# Mutating an antibody against a Streptomyces endoribonuclease L-PSP family protein

The antibody Fv studied here covers a largely helical face of its target, a Streptomyces endoribonuclease L-PSP family protein. The surface combines a hydrophobic patch with charged residues and neighbouring loops.

Target sequence: MSGSTWEDTLGSARAVAAGDRVLVSGTAPLADGGRMSVSATDDPYEQTRAAFGDAVEALRPYGLGLEAVVRTRMYLSHVRDVEEVARAHRELFEAVRPVSTVLVTAGFVDPRVLVTVELEAYRGDERG

Starting antibody: VH: QVQLVESGGGLVKPGGSLRLSCAASGFTIRNANMNWVRQAPGKGLEWVGRIRNEENGYTTDHAAPVKGRFAISRDDSENTLYLQMNSLKTEDTAVYYCTTLILLMEGGRRRLFNVWGQGTMVTVSS VL: DIQMTQSPSSLSASVGDRVTITCRAGQSVGSLLNWYQQKPGKAPKLLIYAAFLLISGVPSRFSGSGSGTDFTLTISSLQREDFATYYCQQYDSLYSFGGGTKVEIK

Folding the sequences together gives this model.
Amino acid sequence: MSGSTWEDTLGSARAVAAGDRVLVSGTAPLADGGRMSVSATDDPYEQTRAAFGDAVEALRPYGLGLEAVVRTRMYLSHVRDVEEVARAHRELFEAVRPVSTVLVTAGFVDPRVLVTVELEAYRGDERG
Amino acid sequence: QVQLVESGGGLVKPGGSLRLSCAASGFTIRNANMNWVRQAPGKGLEWVGRIRNEENGYTTDHAAPVKGRFAISRDDSENTLYLQMNSLKTEDTAVYYCTTLILLMEGGRRRLFNVWGQGTMVTVSS
Amino acid sequence: DIQMTQSPSSLSASVGDRVTITCRAGQSVGSLLNWYQQKPGKAPKLLIYAAFLLISGVPSRFSGSGSGTDFTLTISSLQREDFATYYCQQYDSLYSFGGGTKVEIK
Repeated sequence: MSGSTWEDTLGSARAVAAGDRVLVSGTAPLADGGRMSVSATDDPYEQTRAAFGDAVEALRPYGLGLEAVVRTRMYLSHVRDVEEVARAHRELFEAVRPVSTVLVTAGFVDPRVLVTVELEAYRGDERG
Repeated sequence: QVQLVESGGGLVKPGGSLRLSCAASGFTIRNANMNWVRQAPGKGLEWVGRIRNEENGYTTDHAAPVKGRFAISRDDSENTLYLQMNSLKTEDTAVYYCTTLILLMEGGRRRLFNVWGQGTMVTVSS
Repeated sequence: DIQMTQSPSSLSASVGDRVTITCRAGQSVGSLLNWYQQKPGKAPKLLIYAAFLLISGVPSRFSGSGSGTDFTLTISSLQREDFATYYCQQYDSLYSFGGGTKVEIK
């Protein structure tokens, strides 16, 4: 649990373990989880890198990393950004090849946010 | 145990030929893209070439210094990668490694393995 | 063939120091850059995938950053076991390695 102000606002967690799965909440490209601070400005490629970087980092308390990711979802403000979001996703996940969904939304609370992501990881037969 | 083992290195004169083998155990190479990387004594790593898996048509690519002289092949049923080296030059002197990055299931959990062999030494000198 | 320029070629540091190694690609490679550690007489070990994604089991004192042409590997607090040679490697267009950075303990 990160304790970000956005998580407190929603009554939600950064990540939750549920049996063999670890679920990571929707993650924006922020400097510190929960603040609306866009580090990649108007670049959807860089925003996607930042968002997935933070989401994958949320797996570390569970002893998991990139290789454990089995599902990704990407929510976009604009359909025109699909190619750059996909390019970032491919570069990060090509070796792992999770199942993935891309959705175009009406937008986000902070209009500078072009993409948010969520992911699900599988921890297998780890005992503990 | 996931492992790659190179063999076939040795001393050869300039202009000669040599064939290296790389045997895999603990996993099948069938779905992996396989690479050769070399390292001259006291020098850095140098990529030599790659052969893609069956899904990608077994296509090969080579670094410029070896293109036309080296050929990469694989036998998935023998779980073995090969490097045929022809028209050898003194600058080909190096330890030759085979390597791959592969996603495997180990104990029910996905693991990303970057597998390297121990290397085999090729010395090209008169 | 994408030229990879790695600097410095060597450095000396003490246990506990922050160490920074840079790598520059001759053309953009996006995030398609790995970092490897190699100890004498051993095969290389992958530390960082896709510019900044830490491989499972690699200590968190290692981090990667950058995209496009400029990349950095950082060791936040050097340990005795980190004394090794480090290589960057692009995999956008074929493969190529940087020249390596030898990290020596004072």

All structures and binding effects here come from computation, not experiment. The prefixes H: and L: mark the antibody's heavy and light chains, each numbered sequentially; unprefixed residues belong to the target. Each mutant is compared with the parent sequence, the best design so far.

## H:R110Y, L:S31T, L:Y49N and L:L53P

H:Arg110 in CDR-H3 hydrogen-bonds to the backbone of Val69 and Val96, and L:Ser31 in CDR-L1 to Tyr45, Arg49 and Glu91. Framework L:Tyr49 rests on Leu66 and Ala95, while L:Leu53 in CDR-L2 covers Val56, Leu66 and Leu92.

Built from the starting sequence, this mutant is predicted to be the far weaker binder. It has no reliable docking geometry, perhaps because polar and hydrophobic anchors are disturbed together.

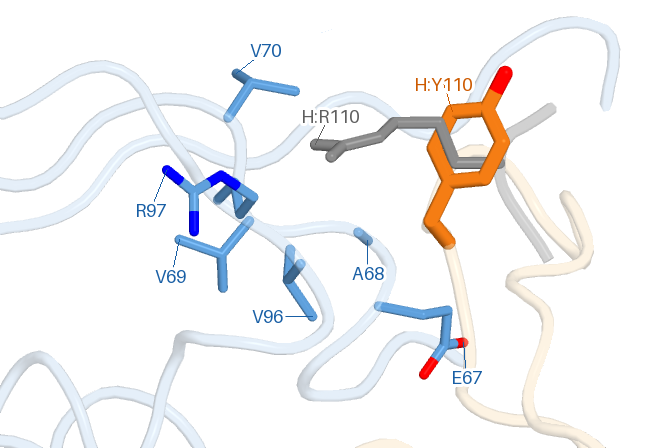
H:R110Y overlaid on the parent's pose near Val69, Val70 and Val96, with the old side chain gray, the new one orange and target residues blue. The close-ups each come from a single predicted structure, whose polar contacts are dashed; the description keeps to bonds found in a majority of the models.

## H:T28S and H:F113L

Neither H:Thr28 in CDR-H1 nor H:Phe113 in CDR-H3 touches the target consistently.

With these mutations, the modelled complex seems more tightly bound, and the mutant becomes the parent sequence. The contacts do not explain this: both replacements stay off the target, and hydrogen bonds from L:Tyr49 to Ala95 and L:Ser67 to Arg49 disappear.

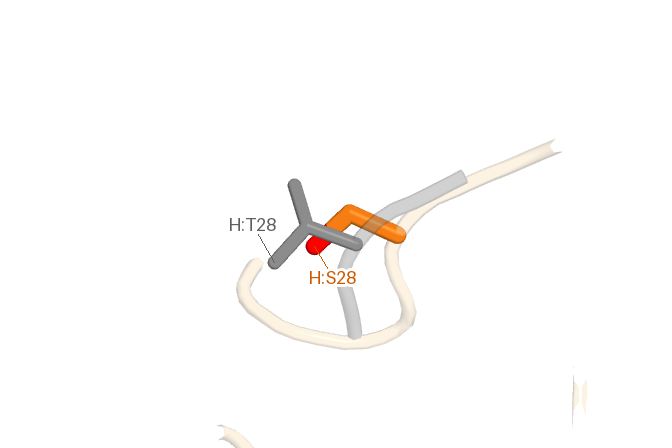
H:T28S, with no target residue close enough to draw.

## H:R109K and L:L32D

H:Arg109 in CDR-H3 bonds to the Arg123 backbone and forms a salt bridge with Glu126. L:Leu32 in CDR-L1 lies against Glu91.

The computed verdict is strongly detrimental. H:Lys109 keeps the salt bridge but loses the backbone bond. L:Asp32 pairs with Arg90, yet both it and L:Asp92 now sit near Glu91, so repulsion may outweigh that gain.

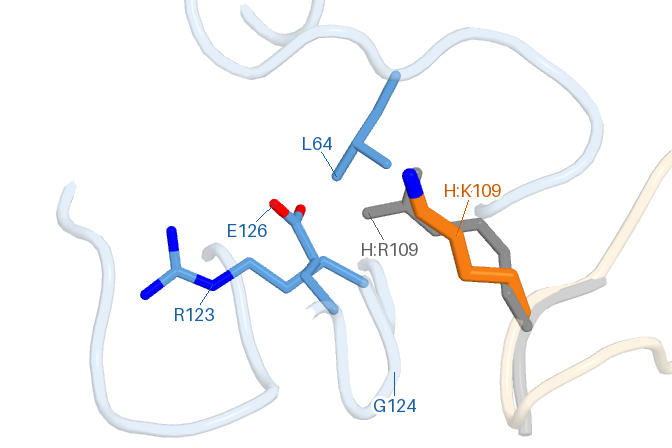
H:R109K beside Arg123 and Glu126.

## L:A50L and L:F52L

In CDR-L2, L:Ala50 touches Leu92, and L:Phe52 spans Arg49, Gly53 and Leu92.

The sequence containing both leucines is predicted to bind far more loosely, and no dependable pose emerges. Leucine may be too bulky for position 50, though neither mutation is tested alone.

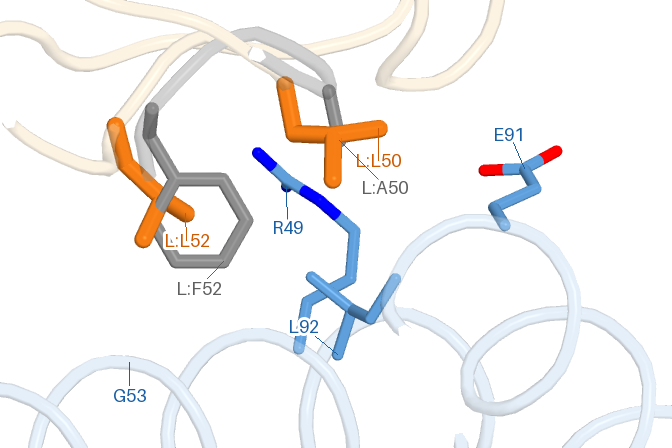
L:A50L and L:F52L near Arg49, Gly53 and Leu92.

## H:E54K and L:Y91R

H:Glu54 in CDR-H2 has no lasting contact, and L:Tyr91 in CDR-L3 only grazes Glu91.

This mutant is expected to bind about as strongly as the parent sequence, which stays. H:Lys54 remains unengaged and L:Arg91 merely brushes Glu94, so the added positive charge apparently finds no firm partner.

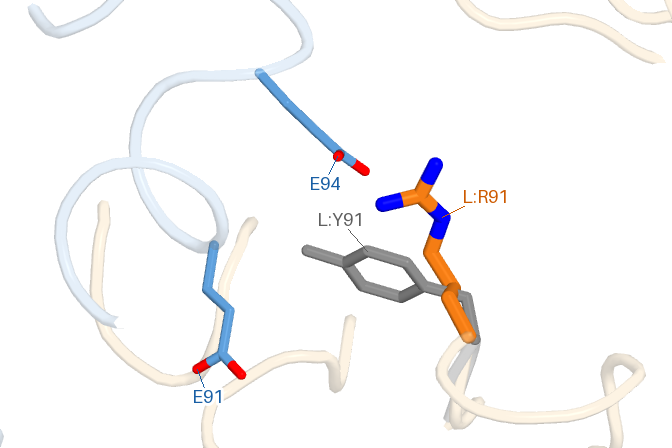
L:Y91R near Glu91 and Glu94.

## H:R110K and L:S31M

H:Arg110 holds the backbone of Val69 and Val96. L:Ser31 bonds to Tyr45 and Glu91 through its backbone, and to Tyr45 and Arg49 through its hydroxyl.

The prediction: a much worse binder. H:Lys110 loses the arginine's hydrogen bonds. L:Met31 keeps the backbone bonds but trades the hydroxyl's for packing, and L:Ala50 leaves Leu92. Extra packing seems a poor substitute for well-aimed polar groups here.

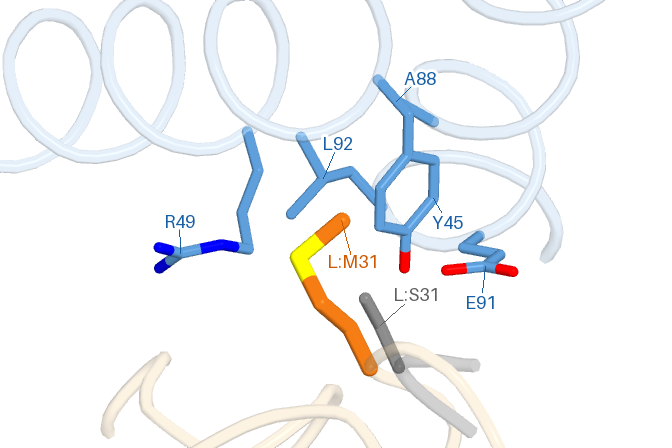
L:S31M among Tyr45, Arg49, Ala88, Glu91 and Leu92.

## H:I102V and L:F52I

H:Ile102 in CDR-H3 makes no persistent contact, while L:Phe52 lies across Arg49, Gly53 and Leu92.

Built from the parent sequence, this mutant is the stronger predicted binder and replaces it. H:Val102 stays off the target, and L:Ile52 retains Arg49 and Leu92. H:Leu112 now reaches Ala95, and L:Tyr49 regains its bond to that residue's backbone. The smaller side chains may let the interface settle, but the credit cannot be divided.

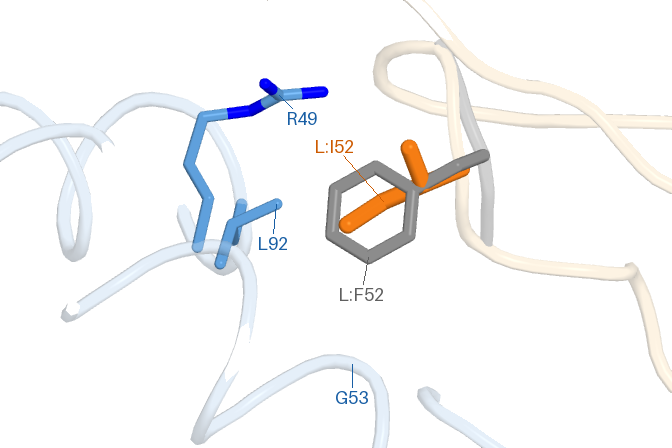
L:F52I beside Arg49, Gly53 and Leu92.

## L:L32R, L:I52D, L:S56K and L:Y91D

L:Leu32 and, faintly, L:Tyr91 touch Glu91. L:Ile52 meets Arg49 and Leu92, and L:Ser56 in CDR-L2 bonds to Glu67 and the Gly65 backbone.

With these mutations, the computed complex seems far more loosely bound, with no trustworthy pose. Placing aspartate against hydrophobic Leu92 is one plausible cost among the new charges.

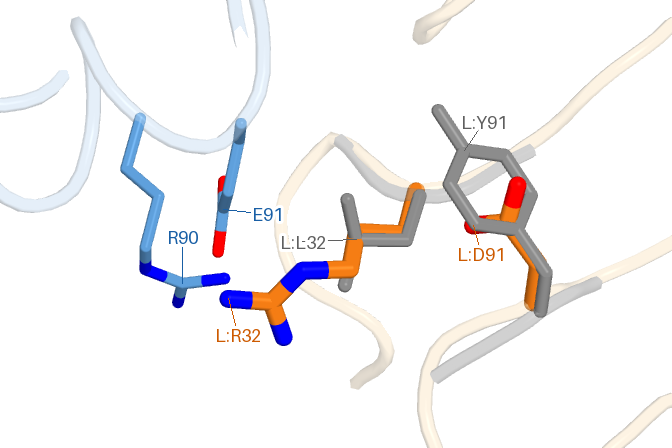
L:L32R and L:Y91D overlaid on the parent's pose near Arg90 and Glu91.

## H:R52K and L:S93G

H:Arg52 in CDR-H2 and L:Ser93 in CDR-L3 both lack stable target contacts.

The computed verdict is inconsequential, and the parent sequence stays. The replacements are equally unengaged, and a new contact between H:Leu112 and Leu66 brings no evident benefit.

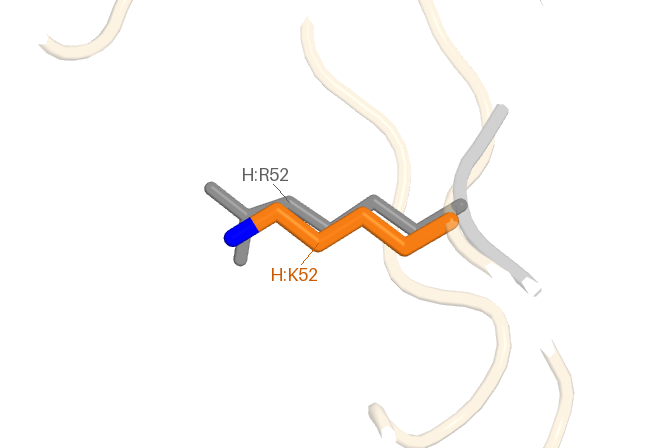
H:R52K, with no target residue within drawing range.

## H:R30S, H:N33D, H:G107S and L:S93G

H:Arg30 and H:Asn33 in CDR-H1, like L:Ser93, do not engage the target. H:Gly107 in CDR-H3 skims Asp125 and Gly128.

The sequence containing these mutations is predicted to bind more tightly and becomes the parent. Of the new residues only H:Ser107 reaches the target, brushing Arg127, so direct contacts leave the gain unexplained.

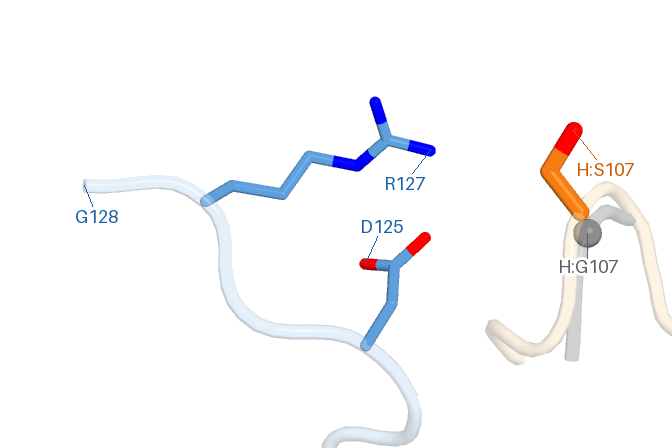
H:G107S near Asp125, Arg127 and Gly128.

## H:R109L, L:Y49V, L:L53Y and L:S56F

H:Arg109 now sits near the like-charged Arg127. L:Tyr49 and L:Leu53 cover the hydrophobic patch around Leu66, and L:Ser56 bonds to Glu67.

This mutant is expected to bind much less strongly. H:Leu109 meets Arg123 and L:Tyr53 keeps the leucine's partners, but L:Val49 loses Ala95 and L:Phe56 cannot bond to Glu67. L:Ile52 also lifts off Arg49 and Leu92. These losses probably outweigh any relief from repulsion.

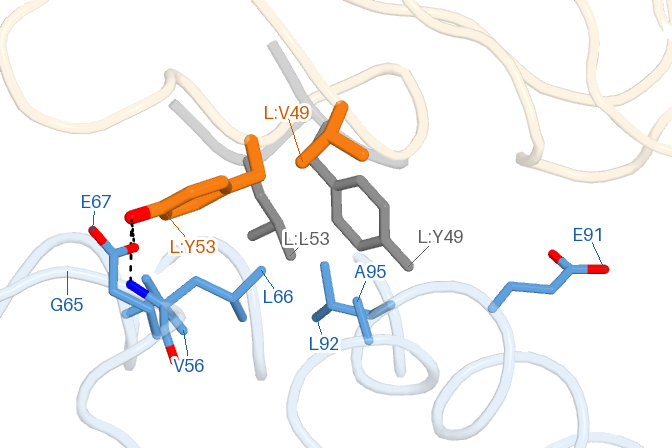
L:L53Y and L:Y49V near Val56, Leu66, Leu92 and Ala95.

## H:L101W and H:S107Q

In CDR-H3, H:Leu101 lightly touches Ala95, as H:Ser107 does Arg127.

The prediction: a worse binder. H:Trp101 finds no regular partner, and H:Gln107 only grazes Asp125. L:Tyr49 loses its Ala95 bond and L:Ser60 leaves Arg60, suggesting that added bulk shifts the light chain's fit.

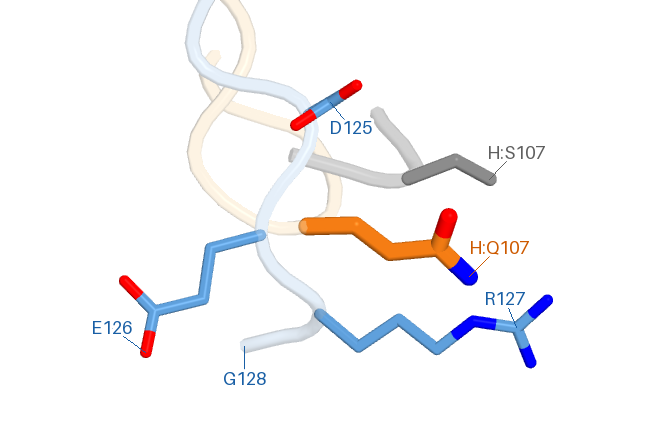
H:S107Q beside the loop from Asp125 to Gly128.

## L:S31P and L:A50G

L:Ser31 bonds to Tyr45, Arg49 and Glu91, while L:Ala50 rests on Leu92.

Built from the parent sequence, this mutant is by far the weaker predicted binder and lacks a credible pose. Proline has neither serine's hydroxyl nor its backbone NH, and glycine removes the methyl facing Leu92; either could matter.

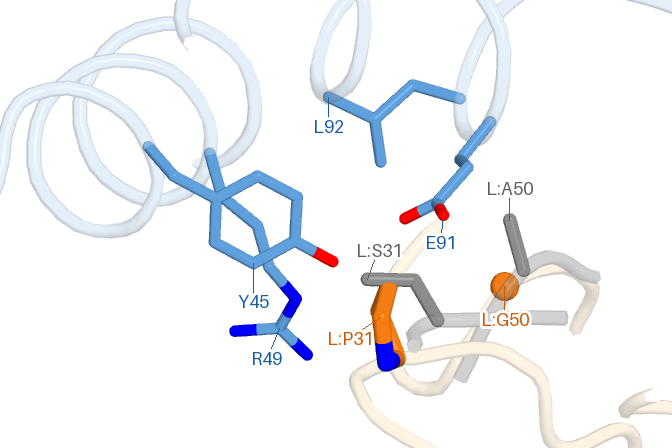
L:S31P and L:A50G near Tyr45, Arg49, Glu91 and Leu92.

## H:G108Y and L:L54V

H:Gly108 in CDR-H3 skims the stretch from Tyr122 to Asp125. L:Leu54 in CDR-L2 leans on Arg60.

With these mutations, the modelled complex seems about as tightly bound, so the parent sequence stays. H:Tyr108 makes only glancing contact and L:Val54 loosens its hold on Arg60, suggesting tolerant edges.

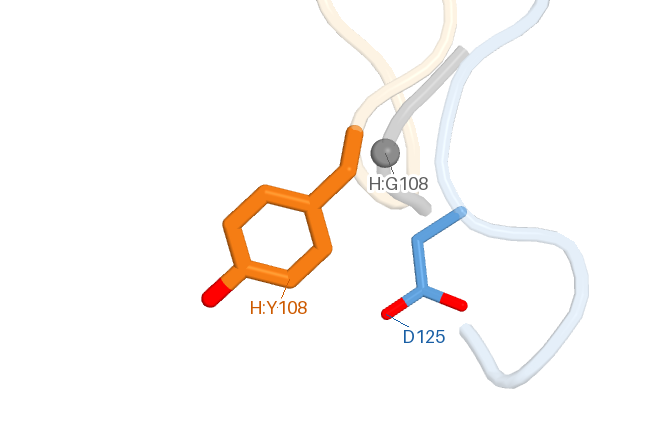
H:G108Y near Asp125.

## H:L112I, L:G30K, L:A51Y and L:L54W

H:Leu112 in CDR-H3 contacts Leu66, Glu67 and Ala95, and L:Leu54 contacts Arg60. L:Gly30 in CDR-L1 grazes Tyr45, Arg87 and Glu91, while L:Ala51 in CDR-L2 grazes Arg49.

The computed verdict is strongly detrimental. H:Ile112 swaps Ala95 for Val96, L:Lys30 meets Glu91, L:Tyr51 bonds to Arg49, and L:Trp54 spreads along the Gly63–Gly65 loop. However, L:Ile52 loses Arg49 and Leu92, and L:Tyr49 its Ala95 bond. The new contacts may come at the expense of more valuable ones.

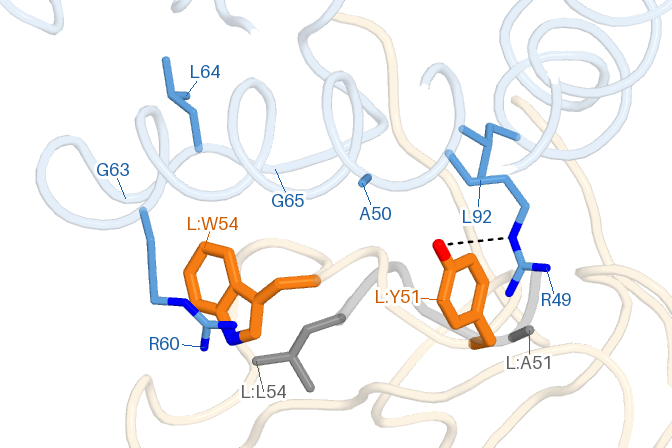
L:L54W and L:A51Y near Arg49, Arg60, Leu64 and Leu92.

## L:Y49R and L:S56T

L:Tyr49 lies on Leu66 and Ala95 and bonds to the latter's backbone. L:Ser56 bonds to Glu67.

The sequence containing both mutations is predicted to bind with little change in tightness and is not carried forward. L:Arg49 keeps its Ala95 packing and forms a salt bridge with Glu94. L:Thr56 preserves the Glu67 bond and adds Leu64 and Gly65. These gains plausibly offset the tyrosine's lost interactions.

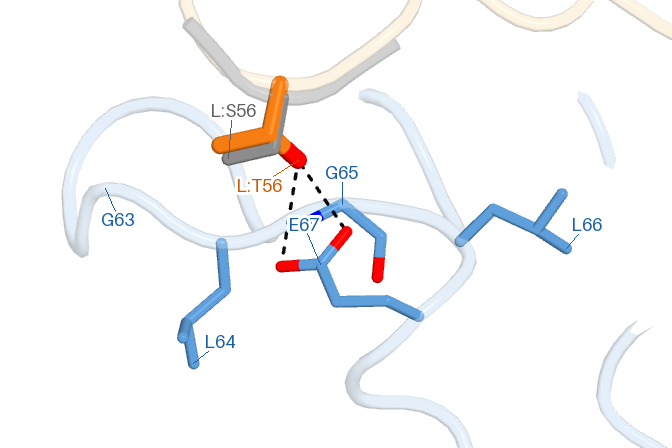
L:S56T beside Leu64, Gly65 and Glu67.

## L:I52V and L:L54W

L:Ile52 sits against Arg49 and Leu92, and L:Leu54 against Arg60.

This mutant is expected to bind less strongly. L:Trp54 again extends along the loop, with a backbone bond to Leu66, but L:Val52 scarcely reaches its partners. Both L:Trp54 mutants weaken this packing, so the tryptophan may share responsibility with the shorter valine.

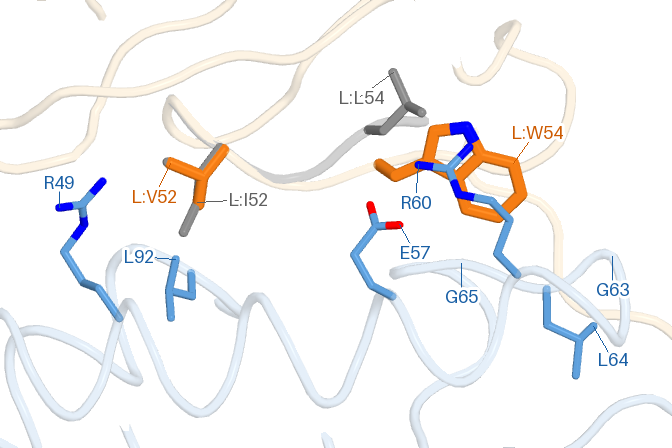
L:L54W and L:I52V near Arg49, Arg60, Leu64 and Leu92.

## The resulting design

The best design carries H:T28S, H:R30S, H:N33D, H:I102V, H:G107S, H:F113L, L:F52I and L:S93G. It is predicted to bind far better than the start, with a confidently modelled interface.

Final sequence: VH: QVQLVESGGGLVKPGGSLRLSCAASGFSISNADMNWVRQAPGKGLEWVGRIRNEENGYTTDHAAPVKGRFAISRDDSENTLYLQMNSLKTEDTAVYYCTTLVLLMESGRRRLLNVWGQGTMVTVSS VL: DIQMTQSPSSLSASVGDRVTITCRAGQSVGSLLNWYQQKPGKAPKLLIYAAILLISGVPSRFSGSGSGTDFTLTISSLQREDFATYYCQQYDGLYSFGGGTKVEIK

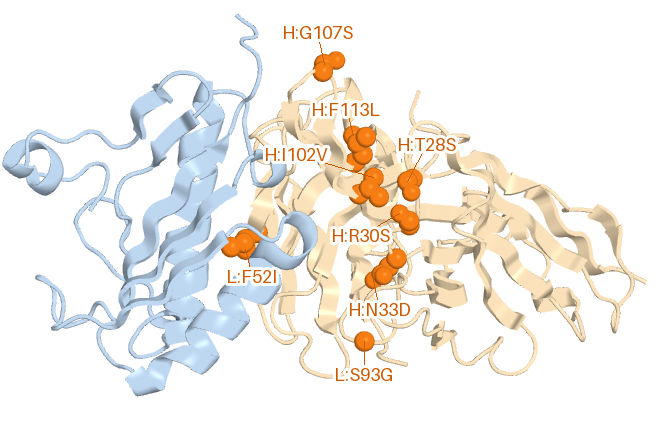
The final complex, with the target pale blue, the antibody pale orange and mutated side chains as orange spheres.

## What this target wants

The predictions favor hydrophobic cover for Val56, Leu66, Leu92, Ala95 and Val96, supplied by small L:Ala50, branched L:Ile52, L:Leu53, L:Tyr49, H:Leu103 and H:Leu112. Arginine can replace L:Tyr49, at least alongside L:S56T.

Around that patch they favor hydrogen bonding: L:Ser31 for Tyr45, Arg49 and Glu91, L:Ser67 for Glu46 and Arg49, a small hydroxyl residue at light-chain position 56 for Glu67, and H:Arg110 for the target backbone, at Glu67 in the final model.

They argue against acidic residues near Glu91, removing those hydrogen bonds, and bulk that pulls L:Ile52 off Leu92. The predicted gains come mostly with modest changes outside the main contacts, though every mutant combines mutations, so each single preference remains an inference.